The target is the UPF0102 protein HN454_06650 from Gammaproteobacteria.

Target sequence: MKQKAEQTSIAGQQAEQAASLFLQQQGYTLLDQNYRFKGGEIDLILRNNKRLLFAEVRMRNNPHYGDGAESVTYAKQRRISRTALHYLQRHPQFDAYDLRFDVLSATHDGQQYQFNWFKEAFWPGDN

Starting nanobody binder: QVQLVESGGALVQPGGSLRLSCAASGFTSSSDPYRWYRQAPGKEREWVAGISGRRHFTKYEDSVKGRFTISRDDARNTVYLQMNSLKPEDTAVYYCAKLVRRPDDTVKVYWGQGTQVTVSS

Predicted starting complex, target first:
Amino acid sequence: MKQKAEQTSIAGQQAEQAASLFLQQQGYTLLDQNYRFKGGEIDLILRNNKRLLFAEVRMRNNPHYGDGAESVTYAKQRRISRTALHYLQRHPQFDAYDLRFDVLSATHDGQQYQFNWFKEAFWPGDN
Amino acid sequence: QVQLVESGGALVQPGGSLRLSCAASGFTSSSDPYRWYRQAPGKEREWVAGISGRRHFTKYEDSVKGRFTISRDDARNTVYLQMNSLKPEDTAVYYCAKLVRRPDDTVKVYWGQGTQVTVSS
Repeated sequence: MKQKAEQTSIAGQQAEQAASLFLQQQGYTLLDQNYRFKGGEIDLILRNNKRLLFAEVRMRNNPHYGDGAESVTYAKQRRISRTALHYLQRHPQFDAYDLRFDVLSATHDGQQYQFNWFKEAFWPGDN
Repeated sequence: QVQLVESGGALVQPGGSLRLSCAASGFTSSSDPYRWYRQAPGKEREWVAGISGRRHFTKYEDSVKGRFTISRDDARNTVYLQMNSLKPEDTAVYYCAKLVRRPDDTVKVYWGQGTQVTVSS
């Protein structure tokens, strides 16, 4: 039980690192990862031009499903949103940035990670 | 059976206007948020505009701000994208997405089939 949960956590960390590299290849600059506030966590925080991206990375075991963006619950969205607002309070240089909340669904084909990127997956207060 | 159907795509000249529609049928909720996306050949699907479930908030990608307007008519279960001052780079298949909250608190994203917009001289 503990070894399986520990291996799942390691696989999740590997998916997050691969997602970070994928997004950086898309022109984003990584600012922070695993940023936490009051029980919420943001997997990746990046910027590109005047865009501040908060990305949630989800691991999928079945590559036959199409769009995986629907896996983030409203409760999780609220926690991510609150955590993102705290990040902005601490980093006022981003006040004028366009905020994005995206979901990346990762699948591993045995050699590398593949990502389904759902842009603008949710907004603060949309719930 | 739920369905989203986009319509209104056409061939127009630069500077022209189009109004896209996305008609939703079979859904039990009419207050869910909508998004418009677009995809040009060989490119990733890009977000264009969105409207909240309460119709209080709209948001636009920078390249379309001031030119595109999203709106909704909940009585007709339809969302619209008014596109003005069209440019060749707006050429794409435009997709409507409805973000439906499920009983288990997850979000299910429903997509339409898309409607082609071509802006060419």

Every complex described here is modelled, and every binding outcome is predicted from those models rather than measured.

What does Arg54→Lys, in the binder's CDR2 loop, do to the starting design?

The variant ranks higher and becomes the parent sequence, on which the next changes are made. Arg54 has no consistent partner and lysine only grazes target Asn127, so the contacts do not explain the gain.

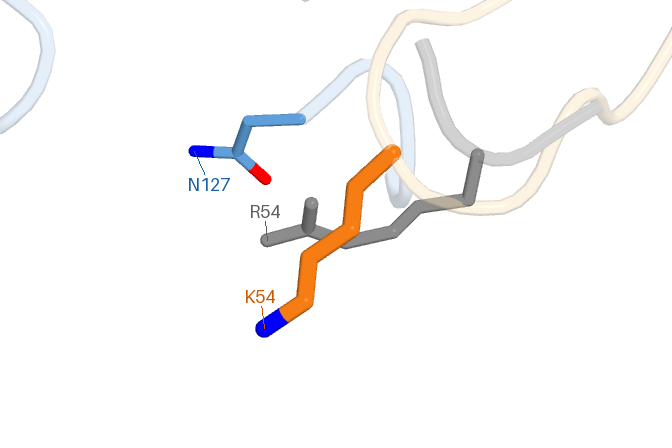
Arg54→Lys, with the old side chain in gray, the new one in orange and target Asn127 in blue. Here and below, any dashes link polar atoms that lie close in one sampled model; the description keeps to bonds found in a majority of the models.

How does the binder fare with Pro33→Tyr in CDR1 and Phe57→Leu in CDR2?

It ranks far lower, and neither change is kept. In the parent sequence, Pro33 rests against target Asp126 and Phe57 against target Trp123. The variant cannot be placed reliably on the target, so its contacts offer no explanation.

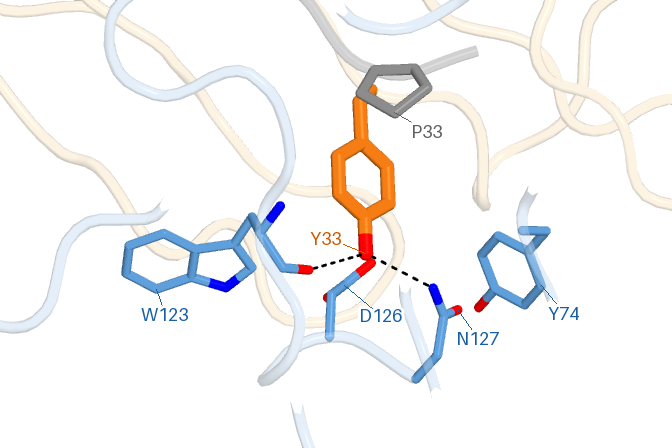
Pro33→Tyr with target Tyr74, Trp123, Asp126 and Asn127.

What happens when Arg35→Trp in CDR1 is paired with Lys54→Arg in CDR2?

The variant comes out far behind in the prediction and is discarded. Binder Arg35 hydrogen-bonds to the target's Glu120 backbone, lies against its Trp123 and forms a salt bridge with its Asp126. Uncharged tryptophan cannot make that bridge, a plausible cost, but no dependable complex emerges, and the earlier gain at position 54 is also undone.

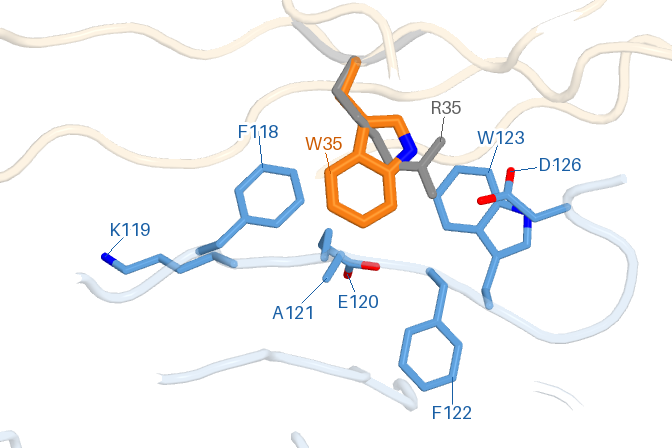
Arg35→Trp laid onto the parent's pose, with target Glu120, Trp123 and Asp126.

Where do Pro33→Arg in CDR1 and Lys108→Glu in CDR3 leave the design?

The modelled interface improves, and both changes enter the parent sequence. Where proline simply leans on target Asp126, arginine adds a salt bridge to it, reaches target Tyr74 and hydrogen-bonds to both that residue and target Gln77. Binder Arg35 gains a bond to the target's Ala121 backbone, while binder Phe57 loosens from target Trp123. Position 108 loses only a glancing contact with target Glu70, so the arginine seems the likelier contributor, though this pair cannot prove it.

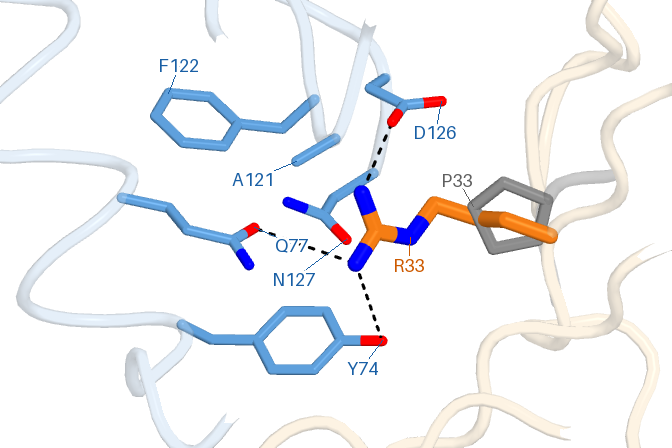
Pro33→Arg with target Tyr74, Gln77, Ala121 and Asp126.

What follows from combining Lys54→Arg with Val109→Thr in CDR3?

This variant ranks much worse, so the parent sequence stands. Valine sits against target Phe118, whereas the similarly shaped but polar threonine only brushes target Gly68. Binder Asp105 also slips off target Thr73. Lost hydrophobic contact may matter, but so may position 54, although either residue there merely grazes target Asn127.

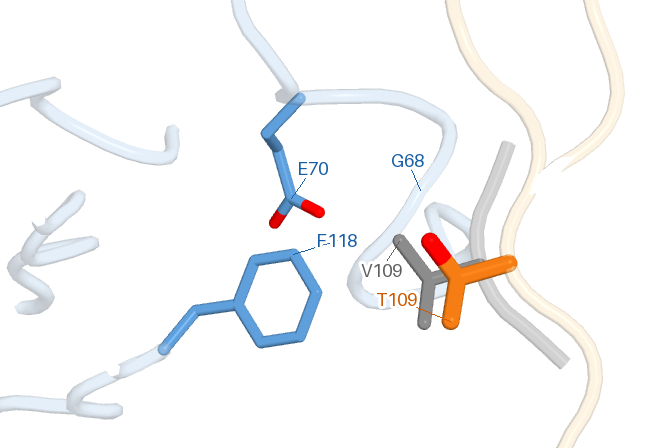
Val109→Thr with target Gly68, Glu70 and Phe118.

How do Ile51→Leu in CDR2 and Leu99→Phe in CDR3 compare with the parent sequence?

The modelled interface deteriorates sharply, and both are dropped. Binder residue 99 trades target Phe118 for Ala121, while residue 51 stays marginal, near target Trp123. Binder Arg33 leaves target Tyr74 and bonds to the Ala121 backbone, and binder Ser52 gains contact with Trp123. The larger ring may disturb this patch, but its effect is not isolated.

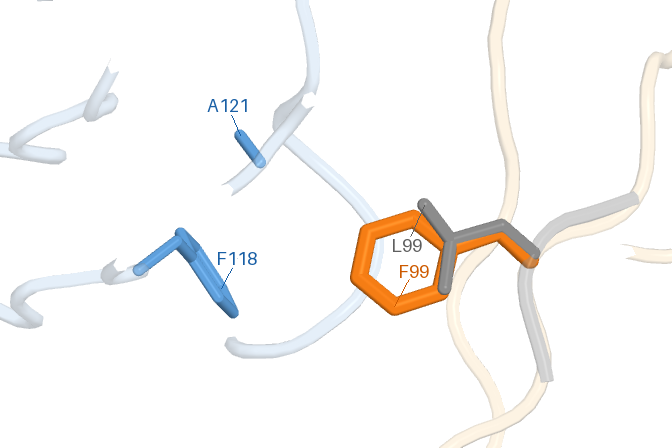
Leu99→Phe with target Phe118 and Ala121.

What does Val109→Leu do on its own?

It ranks lower, and valine stays. Leucine still meets target Phe118, but binder Asp105 loses its contact with target Thr73. Hydrophobicity alone seems insufficient here, perhaps because a longer side chain shifts CDR3.

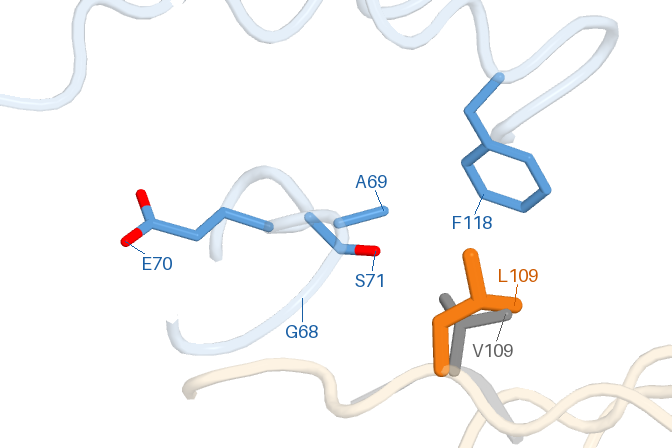
Val109→Leu with target Gly68, Glu70, Ser71 and Phe118.

How does CDR3 respond to Arg101→Phe together with Val109→Met?

The variant falls far behind in the prediction and is set aside. Binder Arg101 lies against target Tyr74, close to the like charge of target Arg78, and binder Val109 meets target Phe118. Phenylalanine would remove that possible repulsion, but with no reliable placement for the variant, neither change can be judged separately.

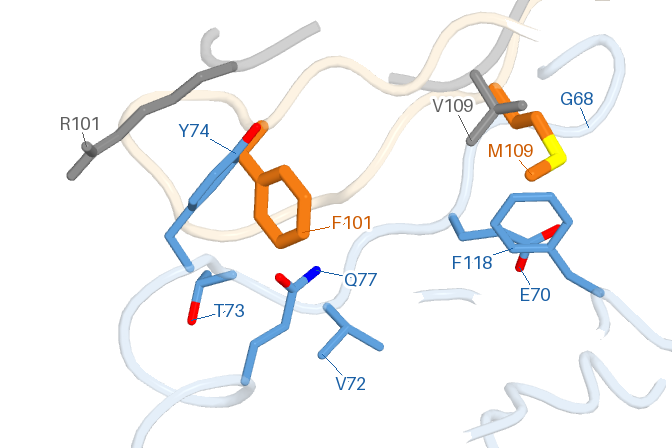
Arg101→Phe and Val109→Met laid onto the parent's pose, with target Glu70, Tyr74 and Phe118.

What comes of Gly50→Glu and Ser52→Gly, both in CDR2?

Together they rank far worse and are not retained. Binder Gly50 skims target Trp123, and binder Ser52 rests on target Asp126. Glutamate might crowd this spot or be repelled by the target's acidic residues, but the variant's model is too uncertain to tell.

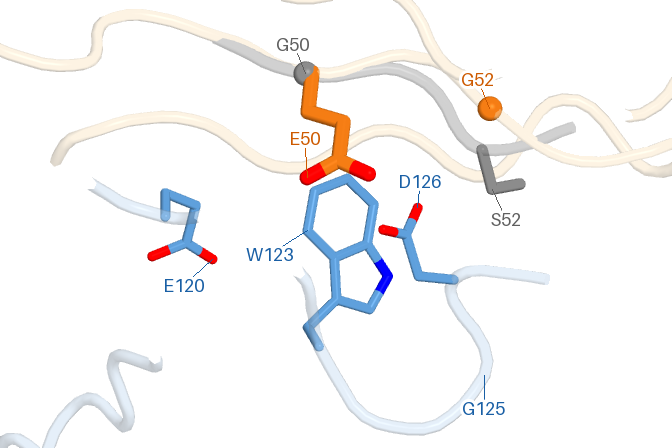
Gly50→Glu and Ser52→Gly laid onto the parent's pose, with target Glu120, Trp123 and Asp126.

What is the effect of Arg33→Pro alone?

The variant ranks worse, so arginine remains. Proline still touches target Asp126 but gives up the salt bridge and the hydrogen bonds to target Tyr74 and Gln77. Among other shifts, binder Phe57 regains target Trp123, while binder Arg35 loses its bond to target Ala121. Because binder Glu108 is unchanged, this comparison isolates arginine's advantage over proline.

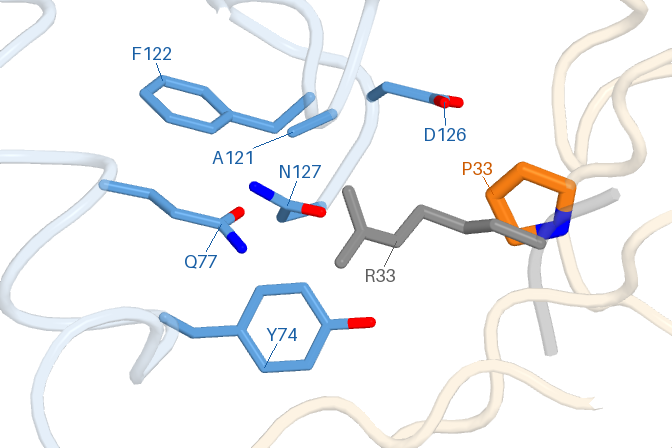
Arg33→Pro with target Tyr74, Gln77 and Asp126.

How does Arg33→Ile fare alongside Thr106→Ser in CDR3?

The pair ranks much lower, leaving the parent sequence intact. Binder Thr106 only skirts target Ser71, Thr73 and Tyr74, while isoleucine can make none of Arg33's side-chain polar bonds. That suggests position 33 as the cause, though there is no trustworthy complex to check.

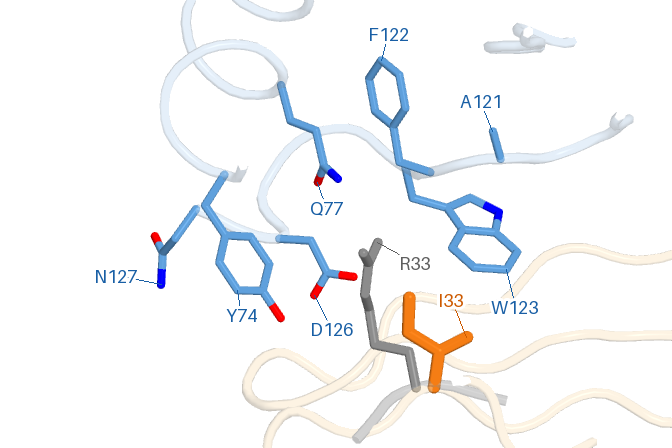
Arg33→Ile with target Tyr74, Gln77, Trp123 and Asp126.

What happens with His56→Gly in CDR2 and Leu99→Gln in CDR3?

The variant comes out ahead in the prediction and becomes the parent sequence. Glutamine keeps leucine's contact with target Phe118, and its amide adds a hydrogen bond to the target's Ala121 backbone. Binder Arg33 exchanges its bond to target Tyr74 for one to the Asp126 backbone, and binder Asp105 gains one to the Tyr74 backbone. Position 56 has no lasting contact either way, though glycine could contribute through loop shape.

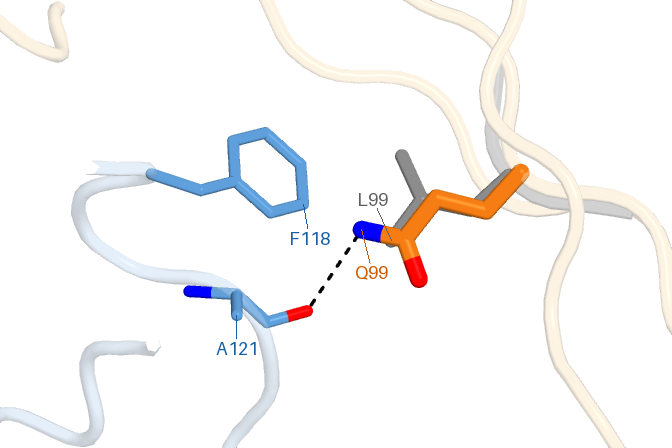
Leu99→Gln with target Phe118 and Ala121.

Where does a variant with Lys59→Ala in CDR2 and Asp105→Leu in CDR3 rank?

It ranks far lower and is dropped. Binder Lys59 forms salt bridges with target Asp98 and Glu120 and bonds to the backbone of the target's Leu99, while binder Asp105 bonds to the backbone of target Tyr74 and Ala75. The variant docks differently, with Ala59 on target Lys50 and Ala96 and Leu105 on target Arg82. One or both polar residues probably help set the binder's orientation.

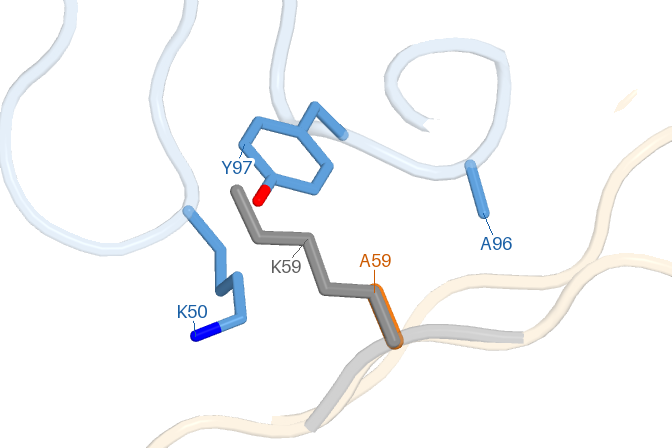
Lys59→Ala, with the old binder laid onto the new pose, beside target Lys50, Ala96 and Tyr97.

What do Phe57→Arg in CDR2 and Glu108→Asp in CDR3 do together?

The modelled interface improves, and both are carried forward. Phe57 only brushes target Trp123 and Gly125, whereas arginine can donate a hydrogen bond to the Gly125 backbone. Binder Arg33 also recovers its bond to target Tyr74. Residue 108 stays peripheral, moving from target Glu70 toward Asp67 and Gly68. The added bonds may explain the gain, but neither change is tested alone.

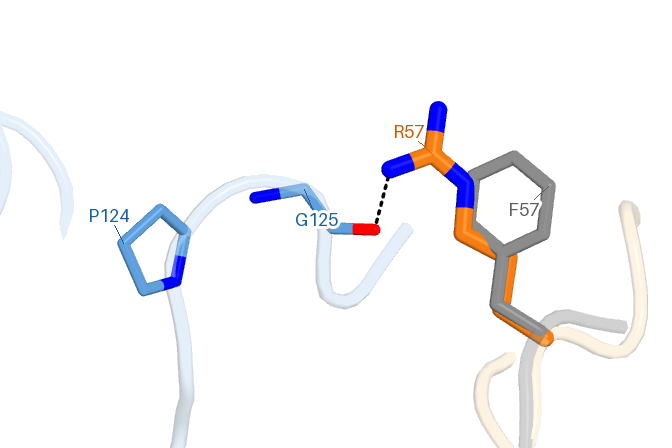
Phe57→Arg with target Pro124 and Gly125.

How do Gln99→Glu and Asp108→Lys, both in CDR3, affect the design?

The variant ranks far worse and is not adopted. Glutamate lacks the amide donor that binder Gln99, beside target Phe118, offers to the target's Ala121 backbone. Lysine reverses the charge of a residue that lightly touches target Asp67 and Gly68. Either could hurt, and the model yields no dependable contacts to decide between them.

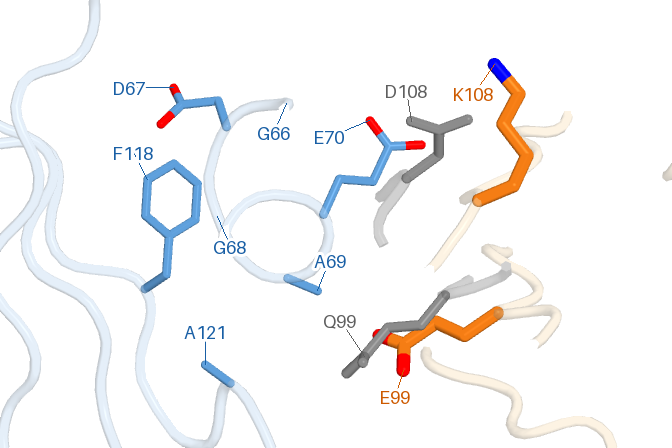
Gln99→Glu and Asp108→Lys with target Asp67, Gly68, Phe118 and Ala121.

The best design overall is: QVQLVESGGALVQPGGSLRLSCAASGFTSSSDRYRWYRQAPGKEREWVAGISGKRGRTKYEDSVKGRFTISRDDARNTVYLQMNSLKPEDTAVYYCAKQVRRPDDTVDVYWGQGTQVTVSS

It carries Pro33→Arg, Arg54→Lys, His56→Gly, Phe57→Arg, Leu99→Gln and Lys108→Asp. It ranks far higher than the start, with a confidently predicted interface.

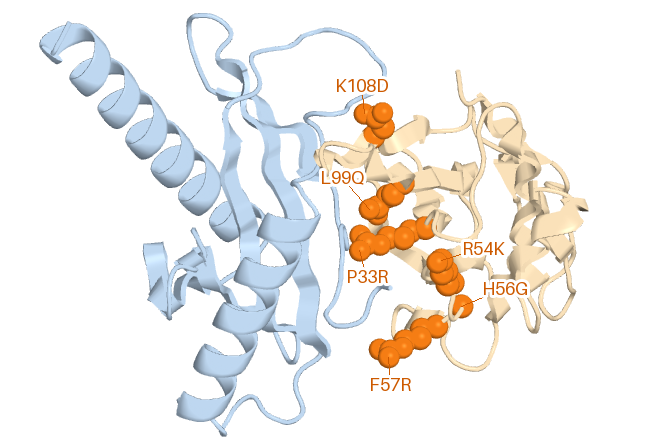
The whole final complex, with the target in pale blue, the binder in pale orange and side chains that differ from the start as orange spheres.

The predictions favor a binder that offers positive charges and hydrogen-bond donors to the target's acidic end, from Glu120 to Asn127. Binder Arg33 and Arg35 pair with target Asp126, and binder Lys59 with target Glu120. Binder Arg57 and Gln99 bond to the backbone there, though each arrives with a second change. Lysine is preferred to arginine at binder position 54, for unclear reasons.

Around target Phe118, the favored binder keeps the aromatic framework residues Tyr37 and Trp111, neutral Gln99 and compact, hydrophobic Val109. At target Tyr74, it keeps Arg101 and Val107 for packing and Asp105 for backbone bonds. The predictions argue directly against proline at binder position 33 and leucine at 109. Less directly, through paired changes, they disfavor removing the charges at 33, 35, 59, 101 or 105, or placing an aromatic or acidic side chain at 99.